# Reading a Binder Interface on a Bacterial DUF1330 Protein

Our target is a DUF1330 domain-containing protein from bacteria, and the sequence here may be one domain of something larger. DUF stands for "domain of unknown function". The binder is an 87-residue minibinder, mostly helical.

Target sequence: MAKAYVVAMLKINDAQAMGPYMTAVETTVTDHGGRYLVRGGAQHYTEGDPNPVAVVLEFPDSDSAIEWKSSGAYQEILPFRLDNSEGPLVICDGV

Starting binder sequence: GLSPEARKILKEELEKVREYLRKKGVSEKDIDAVIEGMELVMNGQHDANNAVYYAFSNMPDSKGDPELYKEVVKLVEEFEKKVKKLQ

A model of the two together, with the target as the first chain:
Amino acid sequence: MAKAYVVAMLKINDAQAMGPYMTAVETTVTDHGGRYLVRGGAQHYTEGDPNPVAVVLEFPDSDSAIEWKSSGAYQEILPFRLDNSEGPLVICDGV
Amino acid sequence: GLSPEARKILKEELEKVREYLRKKGVSEKDIDAVIEGMELVMNGQHDANNAVYYAFSNMPDSKGDPELYKEVVKLVEEFEKKVKKLQ
Repeated sequence: MAKAYVVAMLKINDAQAMGPYMTAVETTVTDHGGRYLVRGGAQHYTEGDPNPVAVVLEFPDSDSAIEWKSSGAYQEILPFRLDNSEGPLVICDGV
Repeated sequence: GLSPEARKILKEELEKVREYLRKKGVSEKDIDAVIEGMELVMNGQHDANNAVYYAFSNMPDSKGDPELYKEVVKLVEEFEKKVKKLQ
């Protein structure tokens, strides 16, 4: 069973306004079996001038990641991230 | 960049922040994460917004604490202003 990954490169534009997202998001992830593998850690090498915040979440399968993304708990806090940050985000299969 | 004198002033500010957070009962590991985030600001690697994300994400003990989150935002933003004044 292939794991699924959320991969994002974000720029945070208003950390104050992101507070409700930052303090609640991890529980939404763990409630669906996910975990953070990368969460804003130092970038030791870059190409193409990427956004400063790398995020990688791991879920047990794509159904779990999709259920997390569409869950009421996550959807309630998602606007705090979308309104106050920018950058690409994808959910994709692992190997 | 920052002069050697400016770096000394800013490192003294980091120690004041460490003592402030220690007095509030924040764990040493959480304090380390805040200081690391502020060092990224001092070194020009992050602005305050992205440094707060890094700092809070790397606190092992307090990730669900909205009042500490607000405090960390305030501390990092105030530090960034001092960095900019000394450049």

The site combines three kinds of surface. Target helices supply Ala15, Gln16, Met18, Gly19, Met22, Thr23 and Glu26. Strands add Tyr36, Arg39, Val53 and Val55. Loops contribute Lys11 through Asp14, Gly40 through Gln43, and Pro52. So there is a greasy middle of methionines and valines, with charged and polar residues around it.

The structures and the binding outcomes below are all computed, and experiments could disagree with them. Each mutant is compared with the baseline, the best design so far.

## 1. Y54E + Y69A

The mutant Y54E + Y69A is predicted to have a strongly unfavorable effect on binding, so the baseline stays. Binder Tyr69, on helix 4, lies against target Ala15, Gly19, Met22 and Thr23, and its side chain hydrogen-bonds to the backbone of Ala15. Alanine keeps none of this. On helix 3, Glu54 still meets target Gly40 but loses Gly41. The likely reason is lost contact area, though the pair doesn't separate the two substitutions.

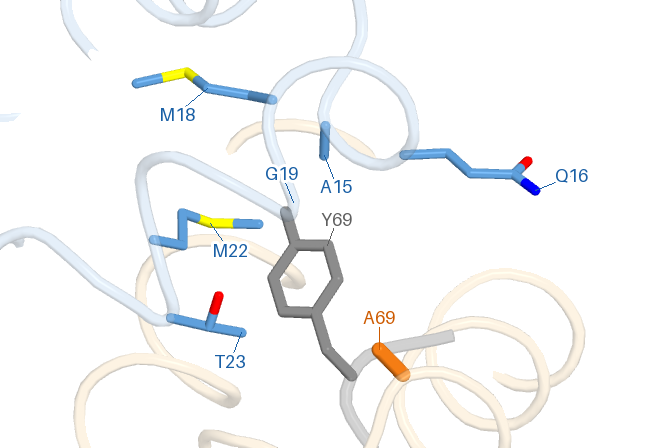
Close-up of Y69A, with the old side chain in gray, the new one in orange, and target residues Ala15, Gln16, Met18, Gly19, Met22 and Thr23 in blue. These views use one predicted model apiece and draw its polar contacts as dashes; the text goes by what most predictions agree on, which may be fewer bonds.

## 2. F56H + Y69R

Predicted binding affinity following F56H + Y69R turns out lower, and the baseline stays. Binder Phe56, on helix 3, touches target Met22 and Thr23; His56 keeps only Met22. At 69, arginine trades tyrosine's broad contact and its bond to the Ala15 backbone for a single hydrogen bond to target Thr23. Both new side chains are more polar than the ones they replace, which probably suits Met22 less well.

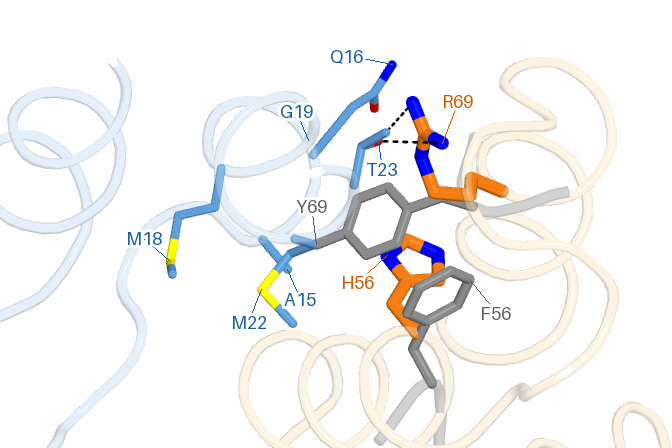
Close-up of Y69R and F56H, with target residues Ala15, Gln16, Met18, Gly19, Met22 and Thr23.

## 3. Y53L + Y69H

The effect of Y53L + Y69H on predicted binding, judged against the baseline, is a large reduction. The baseline is kept. Binder Tyr53 sits mid-interface on helix 3, reaching target Ile12, Met22, Arg39, Gly40, Val53 and Val55. Here the model settles on no reliable placement for Leu53 or His69, so there are no new contacts to read. All we can say is that two tyrosines with many neighbors are gone.

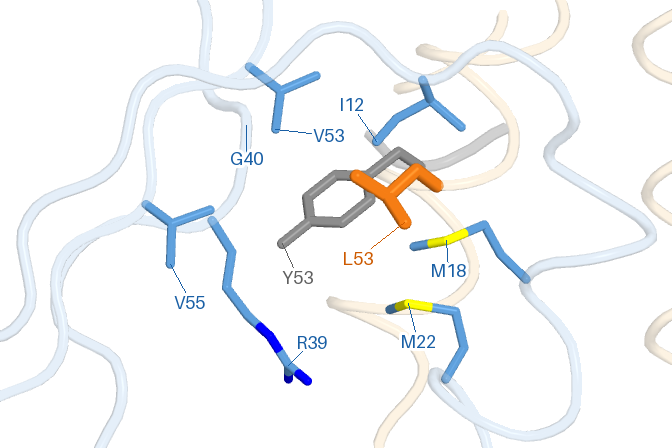
Close-up of Y53L, with target residues Ile12, Met18, Met22, Arg39, Gly40, Val53 and Val55.

## 4. V52D + Y54F

V52D + Y54F is predicted to be unfavorable for binding, and the baseline does not change. Both positions are on binder helix 3. Phe54 keeps tyrosine's contacts with target Gly40 and Gly41. Asp52 still touches target Ala15, as valine did, but it now brings a charge to a small nonpolar side chain. That mismatch may be the problem, although the loss of the hydroxyl at 54 can't be ruled out.

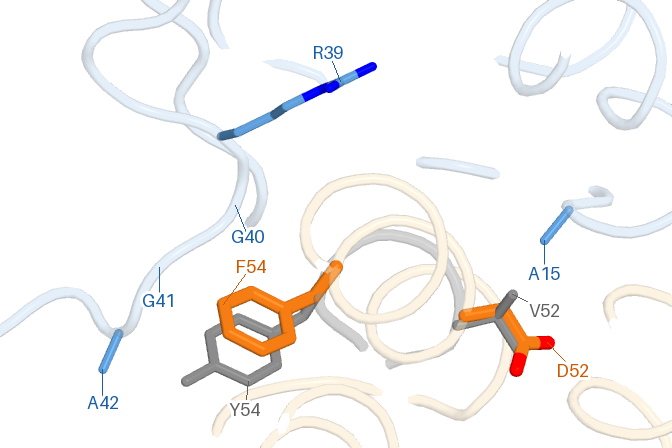
Close-up of Y54F and V52D, with target residues Ala15, Arg39, Gly40, Gly41 and Ala42.

## 5. Y54L + S57Q

Predicted affinity following Y54L + S57Q comes out lower, so we keep the baseline. Leu54 holds on to target Gly40 but drops Gly41. Also on helix 3, Gln57 appears to gain: serine touches only target Arg39, while glutamine adds Met22 and a hydrogen bond to Arg39. Meanwhile, binder Tyr53 loses its own contact with Arg39. The contacts point both ways and don't settle which substitution costs more.

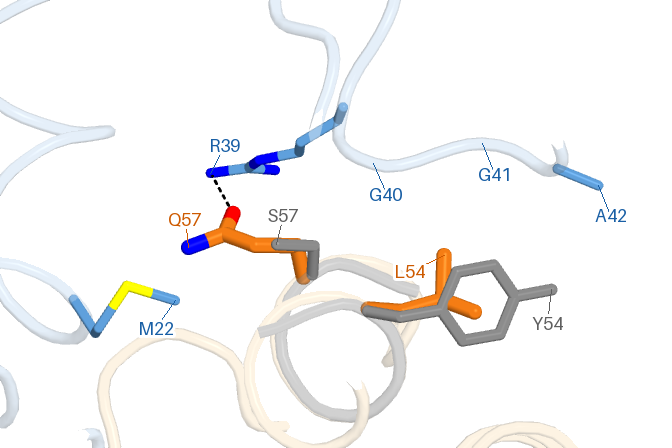
Close-up of S57Q and Y54L, with target residues Met22, Arg39, Gly40, Gly41 and Ala42.

## 6. Y53L + S57T

Against the baseline, Y53L + S57T is predicted to bring a large reduction in binding. The baseline stands. This time Leu53 is placed clearly. It reaches target Ile12, Met22 and Val53 but not Arg39, Gly40 or Val55. Thr57 touches Arg39 just as serine does. The smaller, non-aromatic leucine probably covers too little of the site, though Thr57 may contribute.

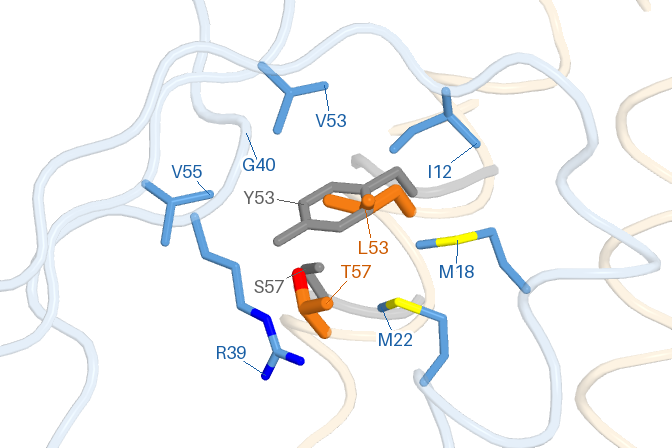
Close-up of Y53L and S57T, with target residues Ile12, Met18, Met22, Arg39, Gly40, Val53 and Val55.

## 7. N49D + D65E

The mutant N49D + D65E is predicted to have a favorable effect on binding, and it becomes the new baseline. Binder Asn49, on helix 3, contacts target Ile12, Asn13, Asp14 and Ala15, with side-chain bonds to the backbones of Asn13 and Ala15. Asp49 gives up Asn13 but keeps the rest, including the bond to Ala15. Glu65, in a loop, keeps the charge and only grazes target Thr23, as aspartate did. The contacts don't explain the gain.

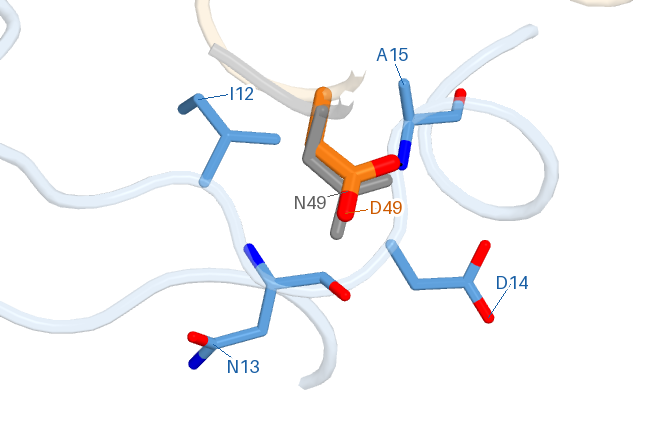
Close-up of N49D, with target residues Ile12, Asn13, Asp14 and Ala15.

## 8. D49Q + F56M

Predicted binding affinity following D49Q + F56M is much lower, and the baseline stays at Asp49 and Phe56. Gln49 keeps the bond to the Ala15 backbone but swaps its contacts with target Ile12, Asp14 and Ala15 for one with Asn13. Met56 keeps target Met22 and loses Thr23. Elsewhere, binder Lys63 loses touch with target Glu26. Losing the negative charge at 49 may matter, but the flexible, non-aromatic methionine is an equal suspect.

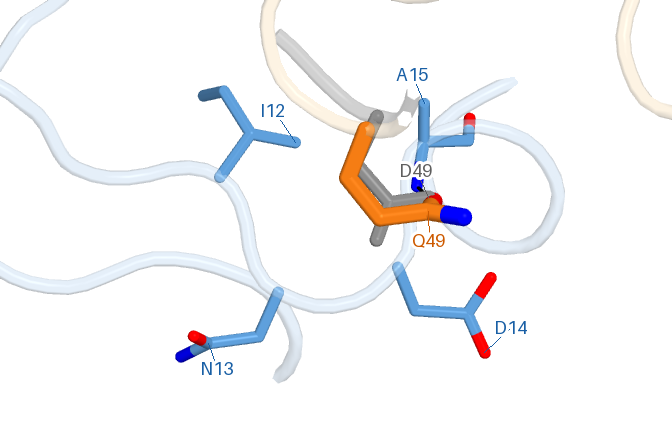
Close-up of D49Q, with target residues Ile12, Asn13, Asp14 and Ala15.

## 9. Q45R + N58D

The effect of Q45R + N58D on predicted binding, relative to the baseline, is a reduction. Nothing is carried forward. In the baseline, the side chain of loop residue Gln45 bonds to the backbone of target Gln43, and that of helix 3 residue Asn58 bonds to the backbone of target Arg39. Arg45 only skims Gln43, and Asp58 has no lasting target contact. Binder His46 and Ser57 lose hydrogen bonds as well. The lost polar contacts are a reasonable explanation for the drop.

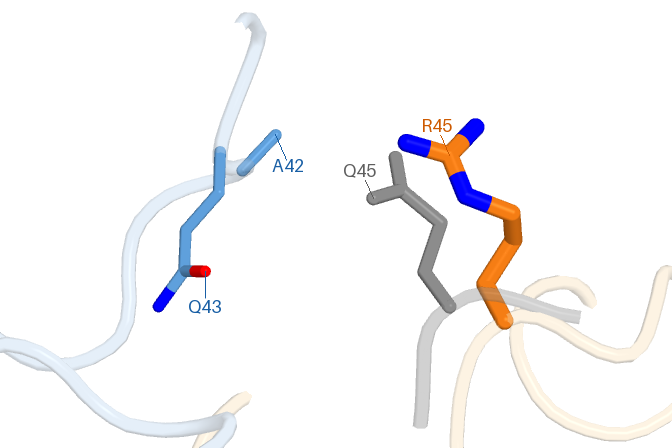
Close-up of Q45R, with target residues Ala42 and Gln43.

## 10. K63H + Y69Q

K63H + Y69Q is predicted to be strongly unfavorable, and the baseline holds. Binder Lys63, in a loop, forms a salt bridge with target Glu26, despite a like charge nearby at Arg39. His63 loses the bridge and merely brushes Thr23. Gln69 makes a hydrogen bond to Thr23 but gives up tyrosine's contacts with target Ala15, Gly19 and Met22. A lost charge pair and a lost aromatic ring could both contribute.

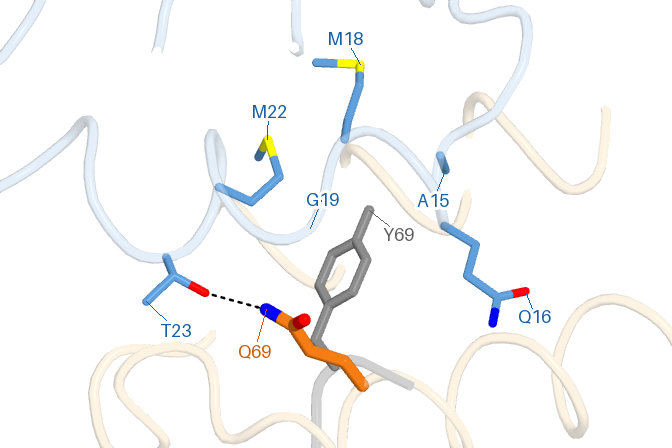
Close-up of Y69Q, with target residues Ala15, Gln16, Met18, Gly19, Met22 and Thr23.

## 11. N50D + E65N

Predicted affinity following N50D + E65N turns out higher, and this mutant becomes the baseline. Binder Asn50, on helix 3, touches target Ile12, Pro52 and Val53 and bonds to the backbone of Ile12. Asp50 keeps all of that and adds a salt bridge with target Lys11. Binder Asp47 now pairs with Lys11 too. Opposite charges likely help, although Asn65, still at the margin near Thr23, came along in the same step.

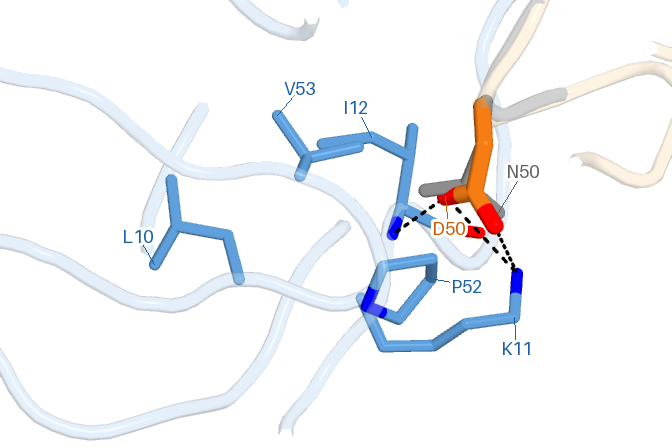
Close-up of N50D, with target residues Leu10, Lys11, Ile12, Pro52 and Val53.

## 12. Y53K + P66I

Judged against the baseline, Y53K + P66I is predicted to cause a large reduction in binding. The baseline is unchanged. Lys53 keeps target Ile12 and Met22 but loses Met18, Arg39, Val53 and Val55. Ile66, at helix 4, actually gains contact with target Gly19 and Thr23, where proline offered little. The likeliest cost is a charged, non-aromatic side chain in a largely greasy pocket.

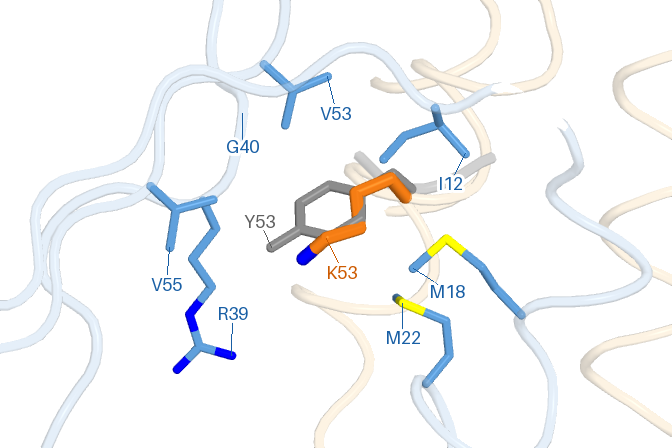
Close-up of Y53K, with target residues Ile12, Met18, Met22, Arg39, Gly40, Val53 and Val55.

## 13. D50L + V73Q

The mutant D50L + V73Q is predicted to have a strongly unfavorable effect, so Asp50 and Val73 stay in the baseline. Leu50 still touches target Ile12, Pro52 and Val53, but the salt bridge with Lys11 and the bond to the Ile12 backbone vanish. Binder Asp47 loses its Lys11 pairing as well. On helix 4, Gln73 has only a fleeting contact with target Gln16. Leucine's inability to pair with a positive charge is a plausible reason.

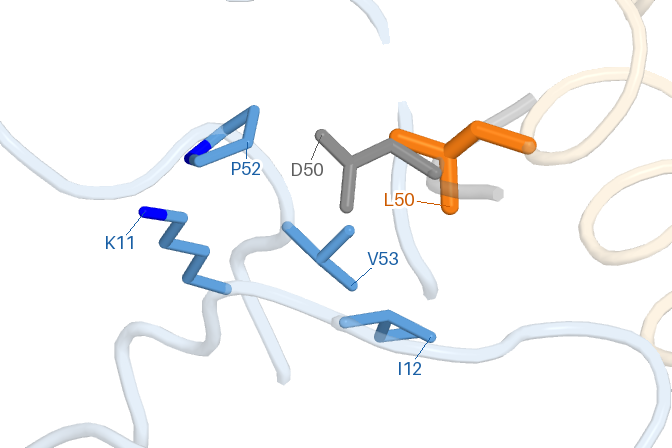
Close-up of D50L, with target residues Lys11, Ile12, Pro52 and Val53.

## 14. Y53F + F56Y

Predicted binding affinity following Y53F + F56Y is about unchanged, and the baseline is kept as it is. Phe53 touches the same target residues as Tyr53: Ile12, Met18, Met22, Arg39, Val53 and Val55. Tyr56 likewise keeps Met22 and Thr23. Both positions remain aromatic, which fits the neutral result, though small opposing effects could be hidden in the pair.

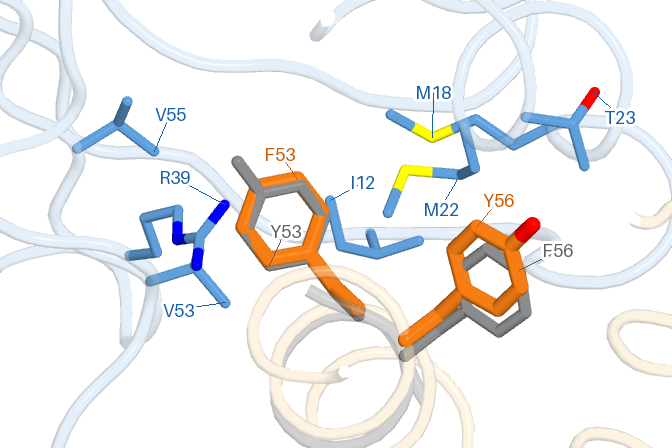
Close-up of Y53F and F56Y, with target residues Ile12, Met18, Met22, Thr23, Arg39, Val53 and Val55.

## 15. H46T + F56Q

The effect of H46T + F56Q on predicted binding, set against the baseline, is a large reduction. The baseline remains. Binder His46, in a loop, touches target Pro52 and bonds to the backbone of Gly40; Thr46 holds neither. Gln56 keeps target Met22 but loses Thr23. Replacing an aromatic ring with a polar chain beside Met22 may hurt, but the loss at 46 is tangled up with it.

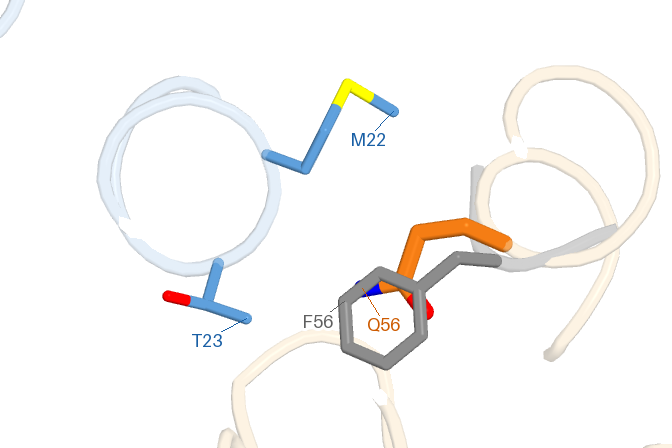
Close-up of F56Q, with target residues Met22 and Thr23.

## 16. A51G + F56Y

A51G + F56Y is predicted to be favorable for binding, and the mutant becomes the baseline. Tyr56 touches target Met22 and Thr23, just as phenylalanine does. Position 51, on helix 3, has no steady target contact before or after. Nearby, the backbone of binder Gly64 gains a hydrogen bond with the backbone of Thr23, and binder Tyr69 regains its contact with Thr23. These changes fit the gain but don't show which substitution produces it.

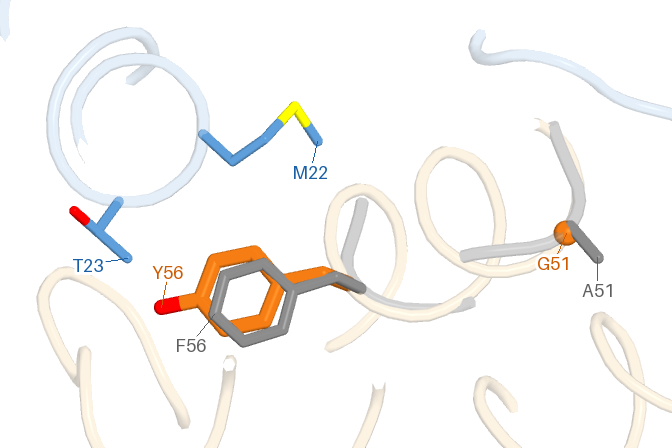
Close-up of F56Y and A51G, with target residues Met22 and Thr23.

## The final design

This last mutant is the best design overall, and its predicted binding is far better than the start's. It carries N49D, N50D, A51G, F56Y and D65N.

Final binder sequence: GLSPEARKILKEELEKVREYLRKKGVSEKDIDAVIEGMELVMNGQHDADDGVYYAYSNMPDSKGNPELYKEVVKLVEEFEKKVKKLQ

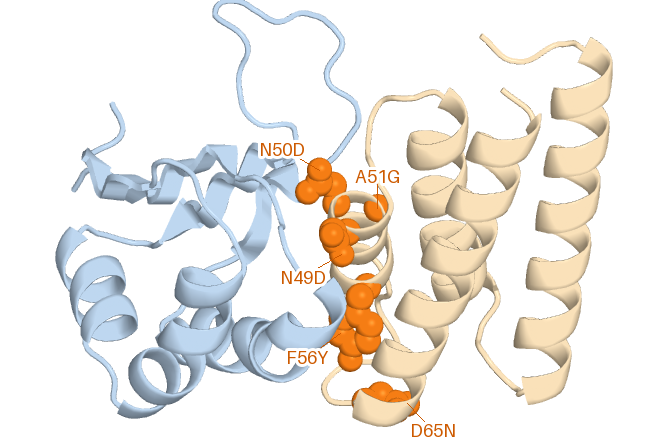
The whole final complex, with the target in pale blue, the binder in pale orange, and side chains that differ from the start as orange spheres.

## What this target wants from a binder

The predictions favor aromatic side chains over the greasy middle. At 53, leucine and lysine both appear in much weaker mutants, while phenylalanine matches tyrosine in a neutral pair. At 56, phenylalanine and tyrosine both serve, whereas histidine, methionine and glutamine all sit in losing pairs.

Position 69 favors tyrosine. Alanine, arginine, histidine and glutamine all come with losses, and none shows tyrosine's combination of broad contact and a bond to the Ala15 backbone. Every one of those mutants carries a second substitution, so the pattern is stronger than any single case.

Near target Lys11, the predictions favor acids. Asp50 has the clearest rationale, a salt bridge. Asp49 also belongs to a winning pair, but its contacts don't say why. Lys63 plausibly earns its place opposite target Glu26, though its only replacement came together with a change at 69.

Around the rim, it looks sensible to keep Gln45, His46 and Asn58, whose side chains bond to the target's backbone. Their replacements were tested only in losing pairs. The same caution covers Val52, Tyr54, Ser57 and Val73, where the evidence is less specific.

What to avoid, then, is trading a central aromatic for something smaller, charged or merely polar, or giving up a charge that has a partner. A new contact isn't enough by itself: Gln57, Arg69 and Ile66 each gain one in mutants predicted to bind less well.